# Fitting a nanobody to a Paenibacillus sigma factor

The nanobody covers a mostly helical surface on a sigma factor from an unclassified Paenibacillus. Aromatic rings and isoleucines lie there among serines and charged side chains.

Target sequence: MNEMDIKPWLIRMSQGDEEAFRAVYDLTRDQAYGLIYYLAPNKQEVPDIMSEVYIELIKSLDNYEQGQKFSSWFNGLIIRQVRNWKRKSWLAKESYAGKGEGSIFRTASFGVGRSSIPPE

Starting nanobody: EVQLVESGGGLVQAGGSLRLSCAASGSISFIILMRWYRQAPGKQRELVASIFLDDSTSYVDSVKGRFTISRDNAENTLYLQMNSLKPEDTAVYYCWDYGFGLRGKDYWGQGTQVTVSS

Here is the predicted structure of the unmutated complex.
Amino acid sequence: MNEMDIKPWLIRMSQGDEEAFRAVYDLTRDQAYGLIYYLAPNKQEVPDIMSEVYIELIKSLDNYEQGQKFSSWFNGLIIRQVRNWKRKSWLAKESYAGKGEGSIFRTASFGVGRSSIPPE
Amino acid sequence: EVQLVESGGGLVQAGGSLRLSCAASGSISFIILMRWYRQAPGKQRELVASIFLDDSTSYVDSVKGRFTISRDNAENTLYLQMNSLKPEDTAVYYCWDYGFGLRGKDYWGQGTQVTVSS
Repeated sequence: MNEMDIKPWLIRMSQGDEEAFRAVYDLTRDQAYGLIYYLAPNKQEVPDIMSEVYIELIKSLDNYEQGQKFSSWFNGLIIRQVRNWKRKSWLAKESYAGKGEGSIFRTASFGVGRSSIPPE
Repeated sequence: EVQLVESGGGLVQAGGSLRLSCAASGSISFIILMRWYRQAPGKQRELVASIFLDDSTSYVDSVKGRFTISRDNAENTLYLQMNSLKPEDTAVYYCWDYGFGLRGKDYWGQGTQVTVSS
């Protein structure tokens, strides 16, 4: 991605601008998809991990410092989300081996009480 | 304040169909990520279907090919079309939305009961 192209959109996105969020998505989706696909243990989960990443981007954008390269910061965010996804997947396998695993993992780790660890 | 209100649940025989609706009130909804969850008695709540801002969808394996998630931006409404219903689909179904903009947090509906008799 081009760092100069994305920064004006990031500023507007931090102000709640939906058009800006869509622009950021378009500029970053190939980077996110590629890294998630490389890291994900099950490629069928990639779309769900993609959505988790972008929700976390919205929640965490205030932590991004403008002097830092966004692509590097975003890669760190993606790696953390894939690790979180793997950890939730492991916990569900310990509890419900072979059954309904994908649906349990899609409880948002950041938005549903304490559902990121054991769901209620 | 955003409220999500589900409707369209009820009692249906196996093999039948239901269409769930979720109407959003208040501020901006159904833009980024929208989901249906369900919870059967004595079970944990499970994700059933998701639709993302680019209209890509995902489903739990047990409902693939039978359920369809969709949205109508003009009506500010999320849908779940449920076909070929089975008794194991019996649950309370919950609408979920990630509210972008004003609040940036997730919202839950109150749930609608779906009961599938054999």

Every structure is modeled, and every verdict on binding is a prediction, not a measurement. Numbering runs sequentially along each chain rather than following an antibody scheme. Each trial makes swaps in the working design, meaning the best nanobody so far.

## Trial 1

The swaps are F to Q at position 52 in CDR2 and F to H at position 100 in CDR3. F52 rests against the target's Y25, S51 and Y54, while F100 covers its G16, D17, E18, F21 and I58.

Predicted binding is greatly reduced, and the starting design stays. The variant cannot be placed reliably on the target. Making both side chains more polar probably weakens hydrophobic packing, though their effects can't be separated.

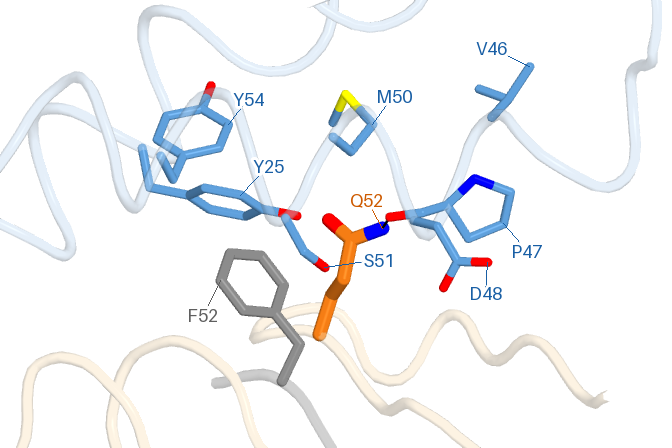
F to Q at position 52, with the old side chain gray, the new one orange and target residues, including Y25, S51 and Y54, blue. Dashes in these pictures mark polar contacts in a single prediction; the text goes by what most predictions agree on, which may be fewer bonds.

## Trial 2

This trial combines I to V at position 31 in CDR1, F to M at position 52 and L to D at position 53. On the target, I31 touches E18, F52 meets Y25, S51 and Y54, and L53 lies against F21 and Y25.

The variant ranks far worse, with no dependable bound structure. A carboxylate beside the target's rings is a likely liability, and flexible methionine may be a poor substitute for a flat ring.

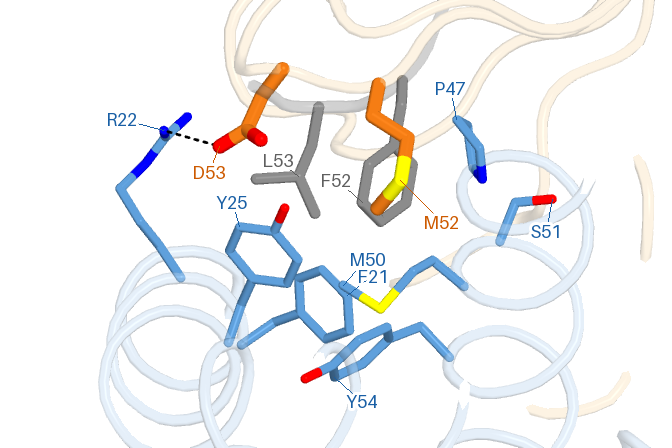
F to M at position 52 and L to D at position 53, near target F21, Y25 and Y54.

## Trial 3

Next come F to M at position 30 in CDR1 and R to G at position 103 in CDR3. Neither old residue contacts the target consistently.

Predicted binding is improved, and this becomes the working design. M30 still has no lasting partner, and G103 only grazes target I58 and K59. The nanobody shifts, taking I31 off target E18 and L53 off target F21. These contacts don't explain the gain, although removing a long side chain may let CDR3 settle better.

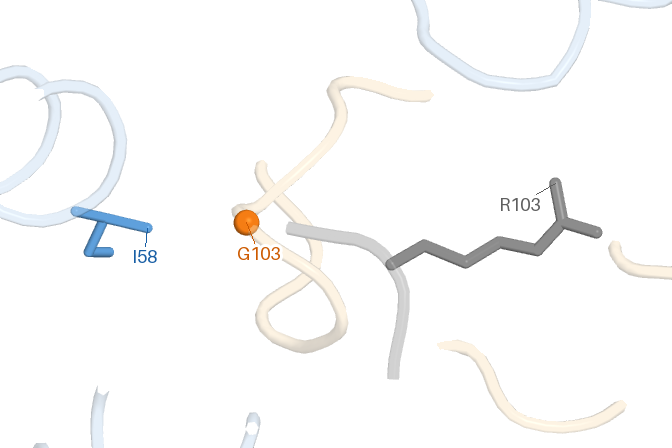
R to G at position 103 near target I58, with the old binder overlaid on the new pose.

## Trial 4

L to W at position 33 in CDR1 comes with G to E at position 103. L33 sits against target S51 and I55, and G103 skims target I58 and K59.

The result is a large predicted loss, with no trustworthy pose. Tryptophan may be too big for leucine's space, and glutamate adds bulk and charge where there was no side chain. Either could be responsible.

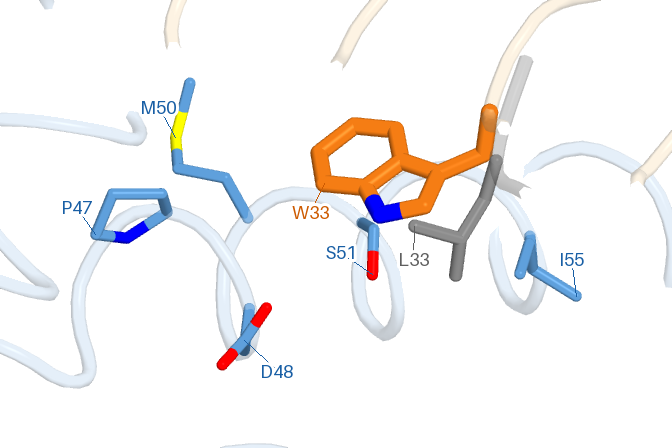
L to W at position 33, with target residues including S51 and I55.

## Trial 5

The only swap is S to H at position 50 in CDR2, where serine just reaches target D48.

Predicted affinity falls, so S50 stays. Histidine presses against target P47 and D48 and hydrogen-bonds to D48, while a shift returns binder L53 to target F21. The added contacts don't account for a loss. Perhaps making room for the ring worsens the fit elsewhere.

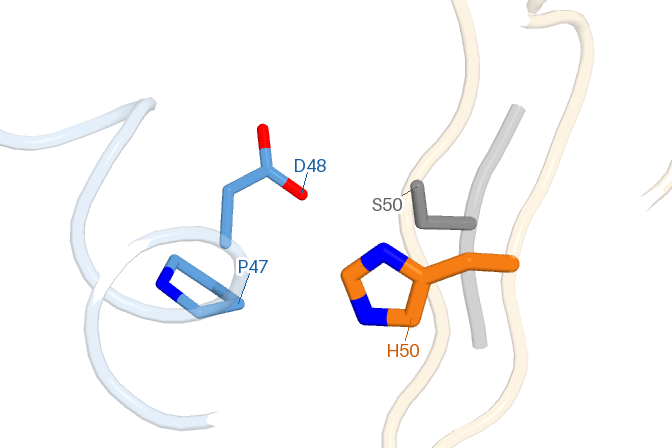
S to H at position 50, beside target P47 and D48.

## Trial 6

Two reversions, M to F at position 30 and G to R at position 103, accompany L to Q at position 33. M30 has no regular partner, G103 brushes target I58 and K59, and L33 contacts target S51 and I55.

This combination ranks worse. F30 stays unengaged, R103 forms a salt bridge with target D62, and Q33 keeps S51 but loses I55. As the nanobody moves, its R35 loses a salt bridge to target E52, and F52 slides from target Y25 and S51 toward P47 and D48. The new ion pair apparently can't make up for that disruption.

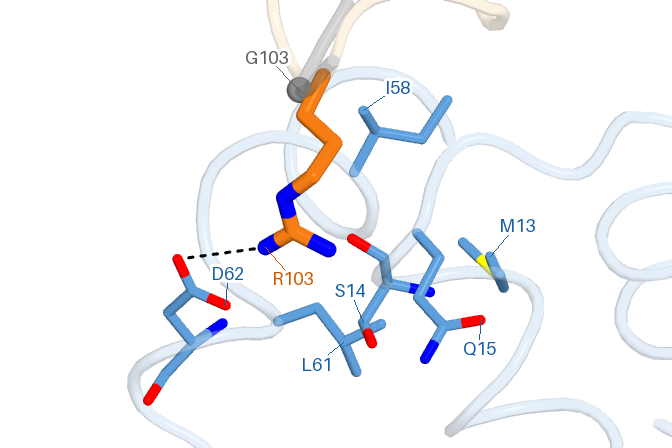
G to R at position 103, with target residues including I58 and D62.

## Trial 7

Here the swap is F to K at position 100. In the working design, this ring lies among target M13, G16, D17, E18, F21 and I58.

Predicted affinity falls sharply, and no reliable complex emerges. Target D17 and E18 might seem to invite a positive charge, but the site more likely needs a broad nonpolar face against M13, F21 and I58.

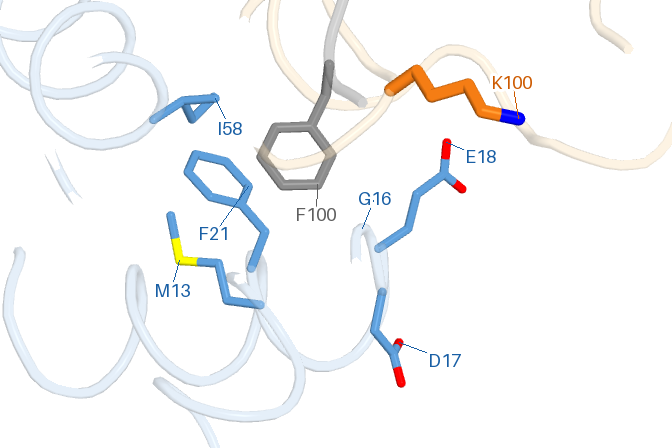
F to K at position 100, among target M13, G16, D17, E18, F21 and I58.

## Trial 8

S to K at position 29 in CDR1 is paired with K to E at position 105 in CDR3. S29 hydrogen-bonds to target E18, while K105 makes no persistent contact.

Predicted binding is essentially unchanged, and neither swap is kept. K29 only brushes E18, and E105 finds no partner. Binder I31 and L53 regain target E18 and F21 respectively, which may offset the missing hydrogen bond.

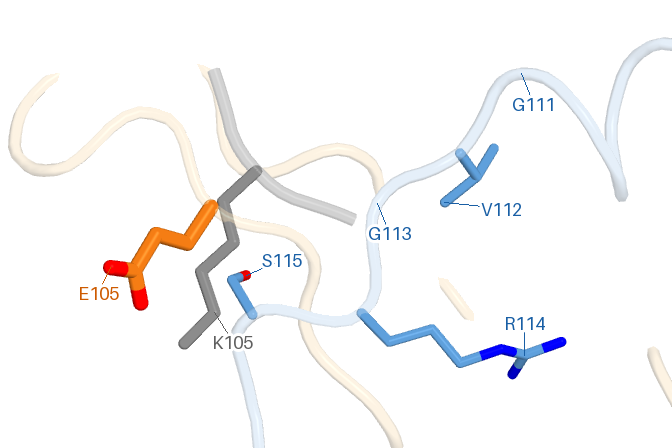
K to E at position 105, with the target stretch from G111 to S115.

## Trial 9

The swaps are F to V at position 52 and, in CDR3, Y to L at position 98 and L to Y at position 102. F52 meets target Y25, S51 and Y54, Y98 lies along target I55, I58 and K59, and L102 has no stable contact.

A large predicted loss follows, and the pose is too uncertain to read. Replacing two interface rings with smaller side chains probably leaves gaps, even though both replacements are hydrophobic.

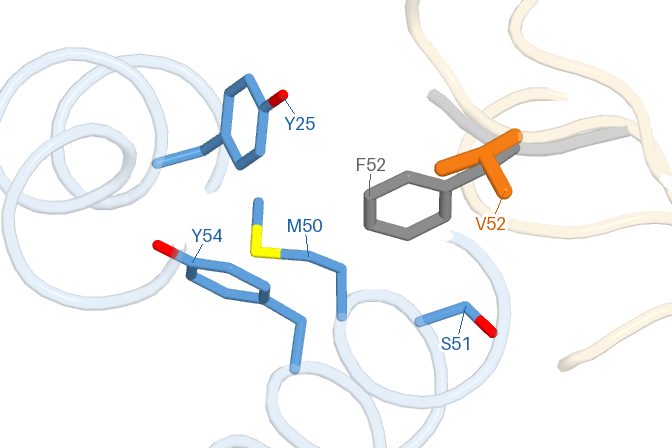
F to V at position 52 near target Y25, S51 and Y54, with the variant overlaid on the earlier pose.

## Trial 10

L to K at position 53 is tested alone. The leucine currently leans on target R22 and Y25.

The variant ranks far worse and has no convincing placement. Lysine would bring positive charge near R22 while removing a branched hydrophobic surface. Together with the aspartate in trial 2, this suggests that the position tolerates neither charge.

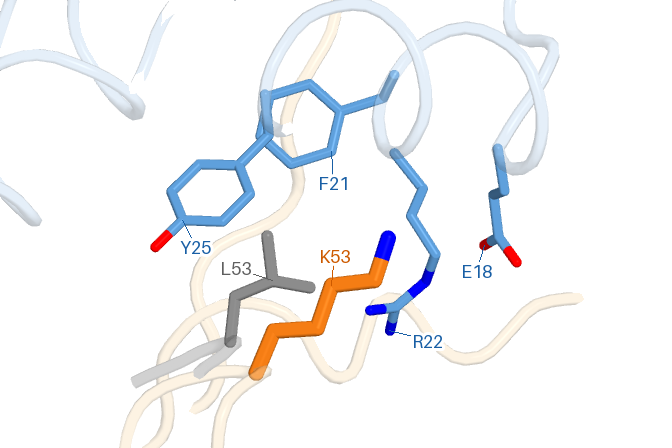
L to K at position 53 near target F21, R22 and Y25, with the variant overlaid on the earlier pose.

## Trial 11

This trial makes F to T at position 52, L to F at position 53 and K to D at position 105. F52 contacts target Y25, S51 and Y54, L53 touches target R22 and Y25, and K105 is unengaged.

Predicted binding is reduced. T52 scarcely reaches S51, F53 rests on target F21 and Y25, and D105 stays free. Binder I32 picks up target I58, but the lost ring packing at position 52 is the likeliest deciding factor.

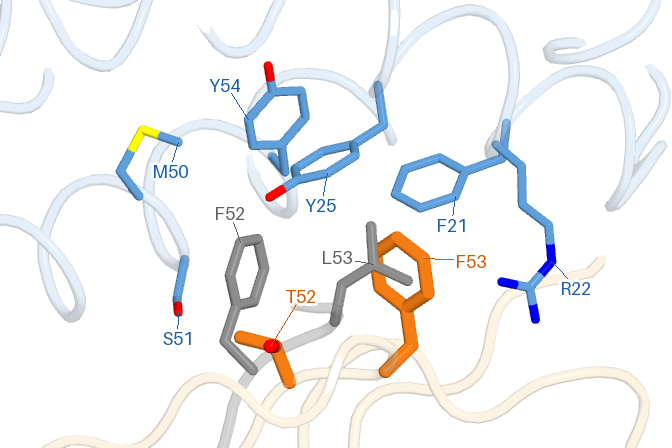
L to F at position 53 and F to T at position 52, near target F21, Y25, S51 and Y54.

## Trial 12

S to R at position 29 joins Y to T at position 98. S29 hydrogen-bonds to target E18, and Y98 spans target I55, I58 and K59.

The pair gives a predicted loss. R29 makes only glancing contact with E18, as does T98 with I55. Binder I31 and L53 gain contacts, but F52 loses target S51 and F100 loses target E18. Since a long basic residue at position 29 seems tolerated in trial 8, threonine's short reach is the stronger suspect.

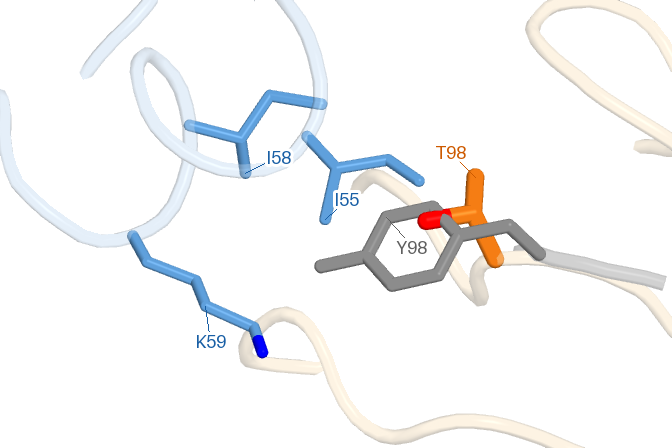
Y to T at position 98, beside target I55, I58 and K59.

## Trial 13

The single swap is G to N at position 103, where glycine lightly touches target I58 and K59.

Predicted affinity falls. The pose moves, and N103 holds no consistent contact. Glycine's small size or backbone freedom may suit this loop, which would also fit the trials involving arginine and glutamate here.

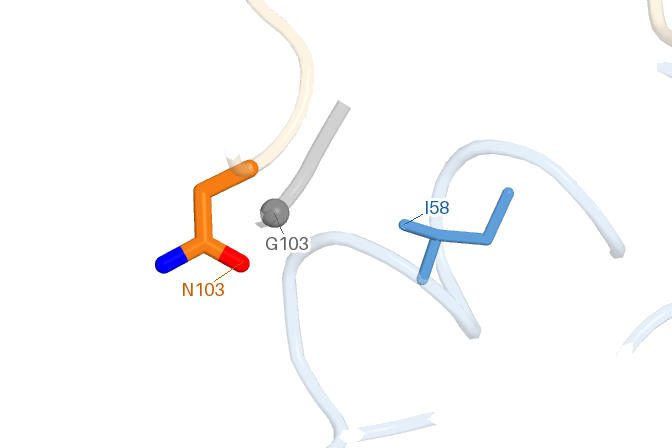
G to N at position 103, near target I58.

## Trial 14

Now L to F at position 53 appears by itself. The leucine lies against target R22 and Y25.

Predicted affinity rises substantially, and F53 enters the working design. The ring keeps both partners and adds target F21, while binder I31 returns to target E18. A larger, flat side chain probably fills this aromatic patch better. Trial 11 contains the same swap, so its companions there evidently mask the benefit.

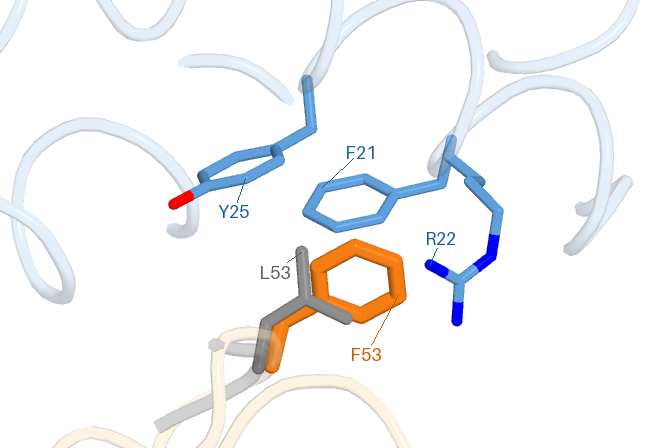
L to F at position 53, beside target F21, R22 and Y25.

## Trial 15

The swaps are S to H at position 29 and D to R at position 54 in CDR2. S29 now lacks a regular contact, while D54 both rests against and hydrogen-bonds to target Y25.

Predicted binding is greatly reduced. The nanobody adopts a different pose, in which H29 is unengaged and R54 forms a hydrogen bond to the backbone of target S14 and a salt bridge with target D62. This suggests that the bond from D54 to Y25 helps set the orientation.

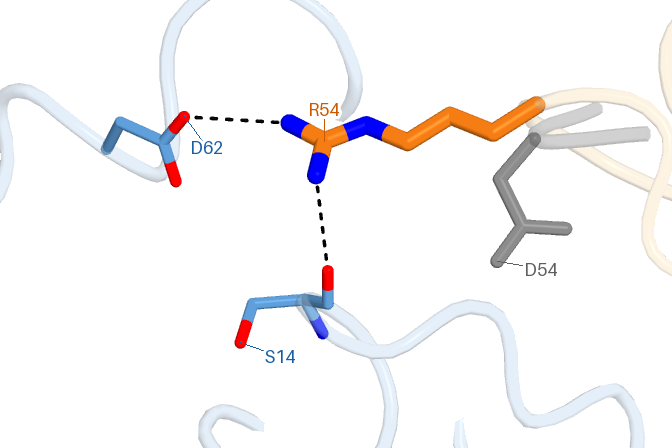
D to R at position 54 with target S14 and D62, the old binder overlaid on the new pose.

## Trial 16

I to Q at position 32 in CDR1 comes with D to T at position 54. I32 contacts target F21 and I55, and D54 has its hydrogen bond to target Y25.

The variant ranks far worse. Q32 has no lasting contact, and T54 touches Y25 without the bond. New contacts form elsewhere, but binder Y98 leaves target I58 and K59, and F100 leaves target M13. Both the missing hydrophobic side chain and the missing bond may contribute.

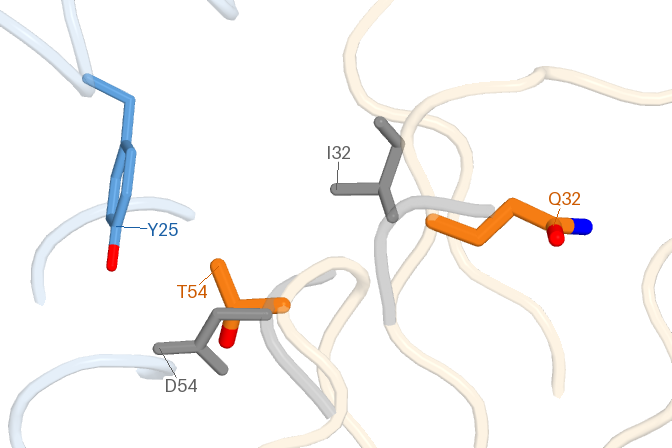
D to T at position 54 and I to Q at position 32 with target Y25, the old binder overlaid on the new pose.

## Trial 17

This set is L to D at position 33, F to Y at position 52 and F to L at position 53. On the target, L33 meets S51 and I55, F52 meets Y25, S51 and Y54, and F53 covers F21, R22 and Y25.

The predicted loss is large, leaving no credible pose. Undoing trial 14 probably costs something, as would burying aspartate against I55. With those swaps present, tyrosine at position 52 can't be judged.

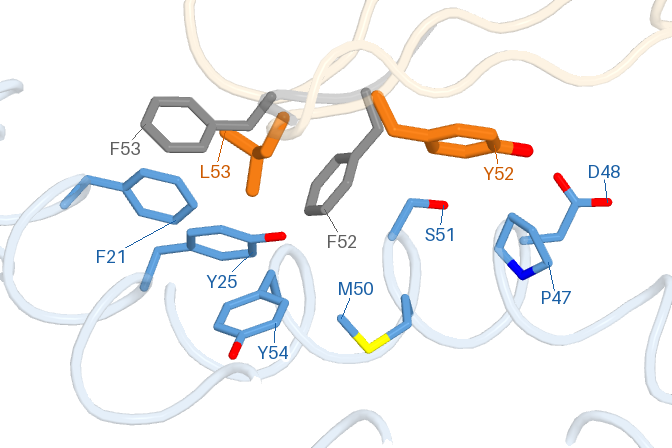
F to Y at position 52 and F to L at position 53 near target F21, Y25 and Y54, with the variant overlaid on the earlier pose.

## Trial 18

The swaps are I to R at position 31, Y to F at position 98 and G to D at position 99. I31 touches target E18, Y98 lies along target I55, I58 and K59, and G99 has no persistent partner.

Predicted binding is improved, and all three are kept. F98 retains tyrosine's contacts, while neither R31 nor D99 steadily engages the target. The pose adjusts so that binder M30 settles onto target E18, F21 and R22, and F53 gives up R22. That new packing, or a less polar ring beside the isoleucines, could explain the gain, but no single swap can take the credit.

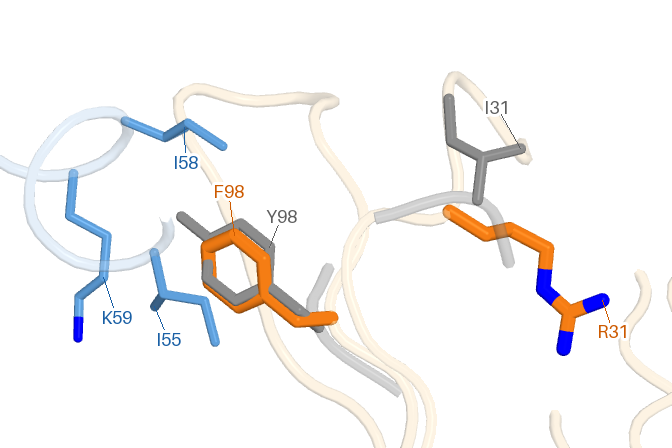
Y to F at position 98 and I to R at position 31 with target I55, I58 and K59, the old binder overlaid on the new pose.

## What this target wants

The best design comes from trial 18 and ranks far better than the start, with a confidently modeled interface. It carries M30, R31, F53, F98, D99 and G103.

Final sequence: EVQLVESGGGLVQAGGSLRLSCAASGSISMRILMRWYRQAPGKQRELVASIFFDDSTSYVDSVKGRFTISRDNAENTLYLQMNSLKPEDTAVYYCWDFDFGLGGKDYWGQGTQVTVSS

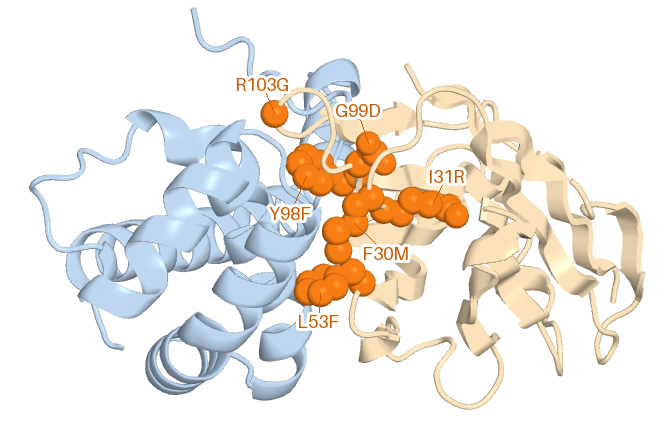
The whole final complex, with the target pale blue, the binder pale orange and side chains that differ from the start as orange spheres.

The predictions favor an aromatic core. Binder F52 covers target Y25, S51 and Y54, and F53 covers target F21 and Y25. A ring at position 98 lies along target I55, I58 and K59, while F100 fits among target M13, F21, I58 and the neighboring loop. Single swaps support the choices at positions 53 and 100, whereas the case for 52 and 98 rests on combinations.

Around that core, the favored design has nonpolar M30, I32 and L33, a small serine at position 50 and glycine at 103. Its S29, D54 and S58 hydrogen-bond to target E18, Y25 and D48 respectively, and R35 pairs with target E52, though S58 and R35 are never varied.

The predictions disfavor charge at position 53, lysine at 100, histidine at 50 and asparagine at 103. Less directly, they argue against removing the rings at 52 and 98, making 32 or 33 polar, enlarging 33 or replacing D54. A new hydrogen bond or salt bridge brings no predicted gain here when it comes at the expense of the aromatic packing.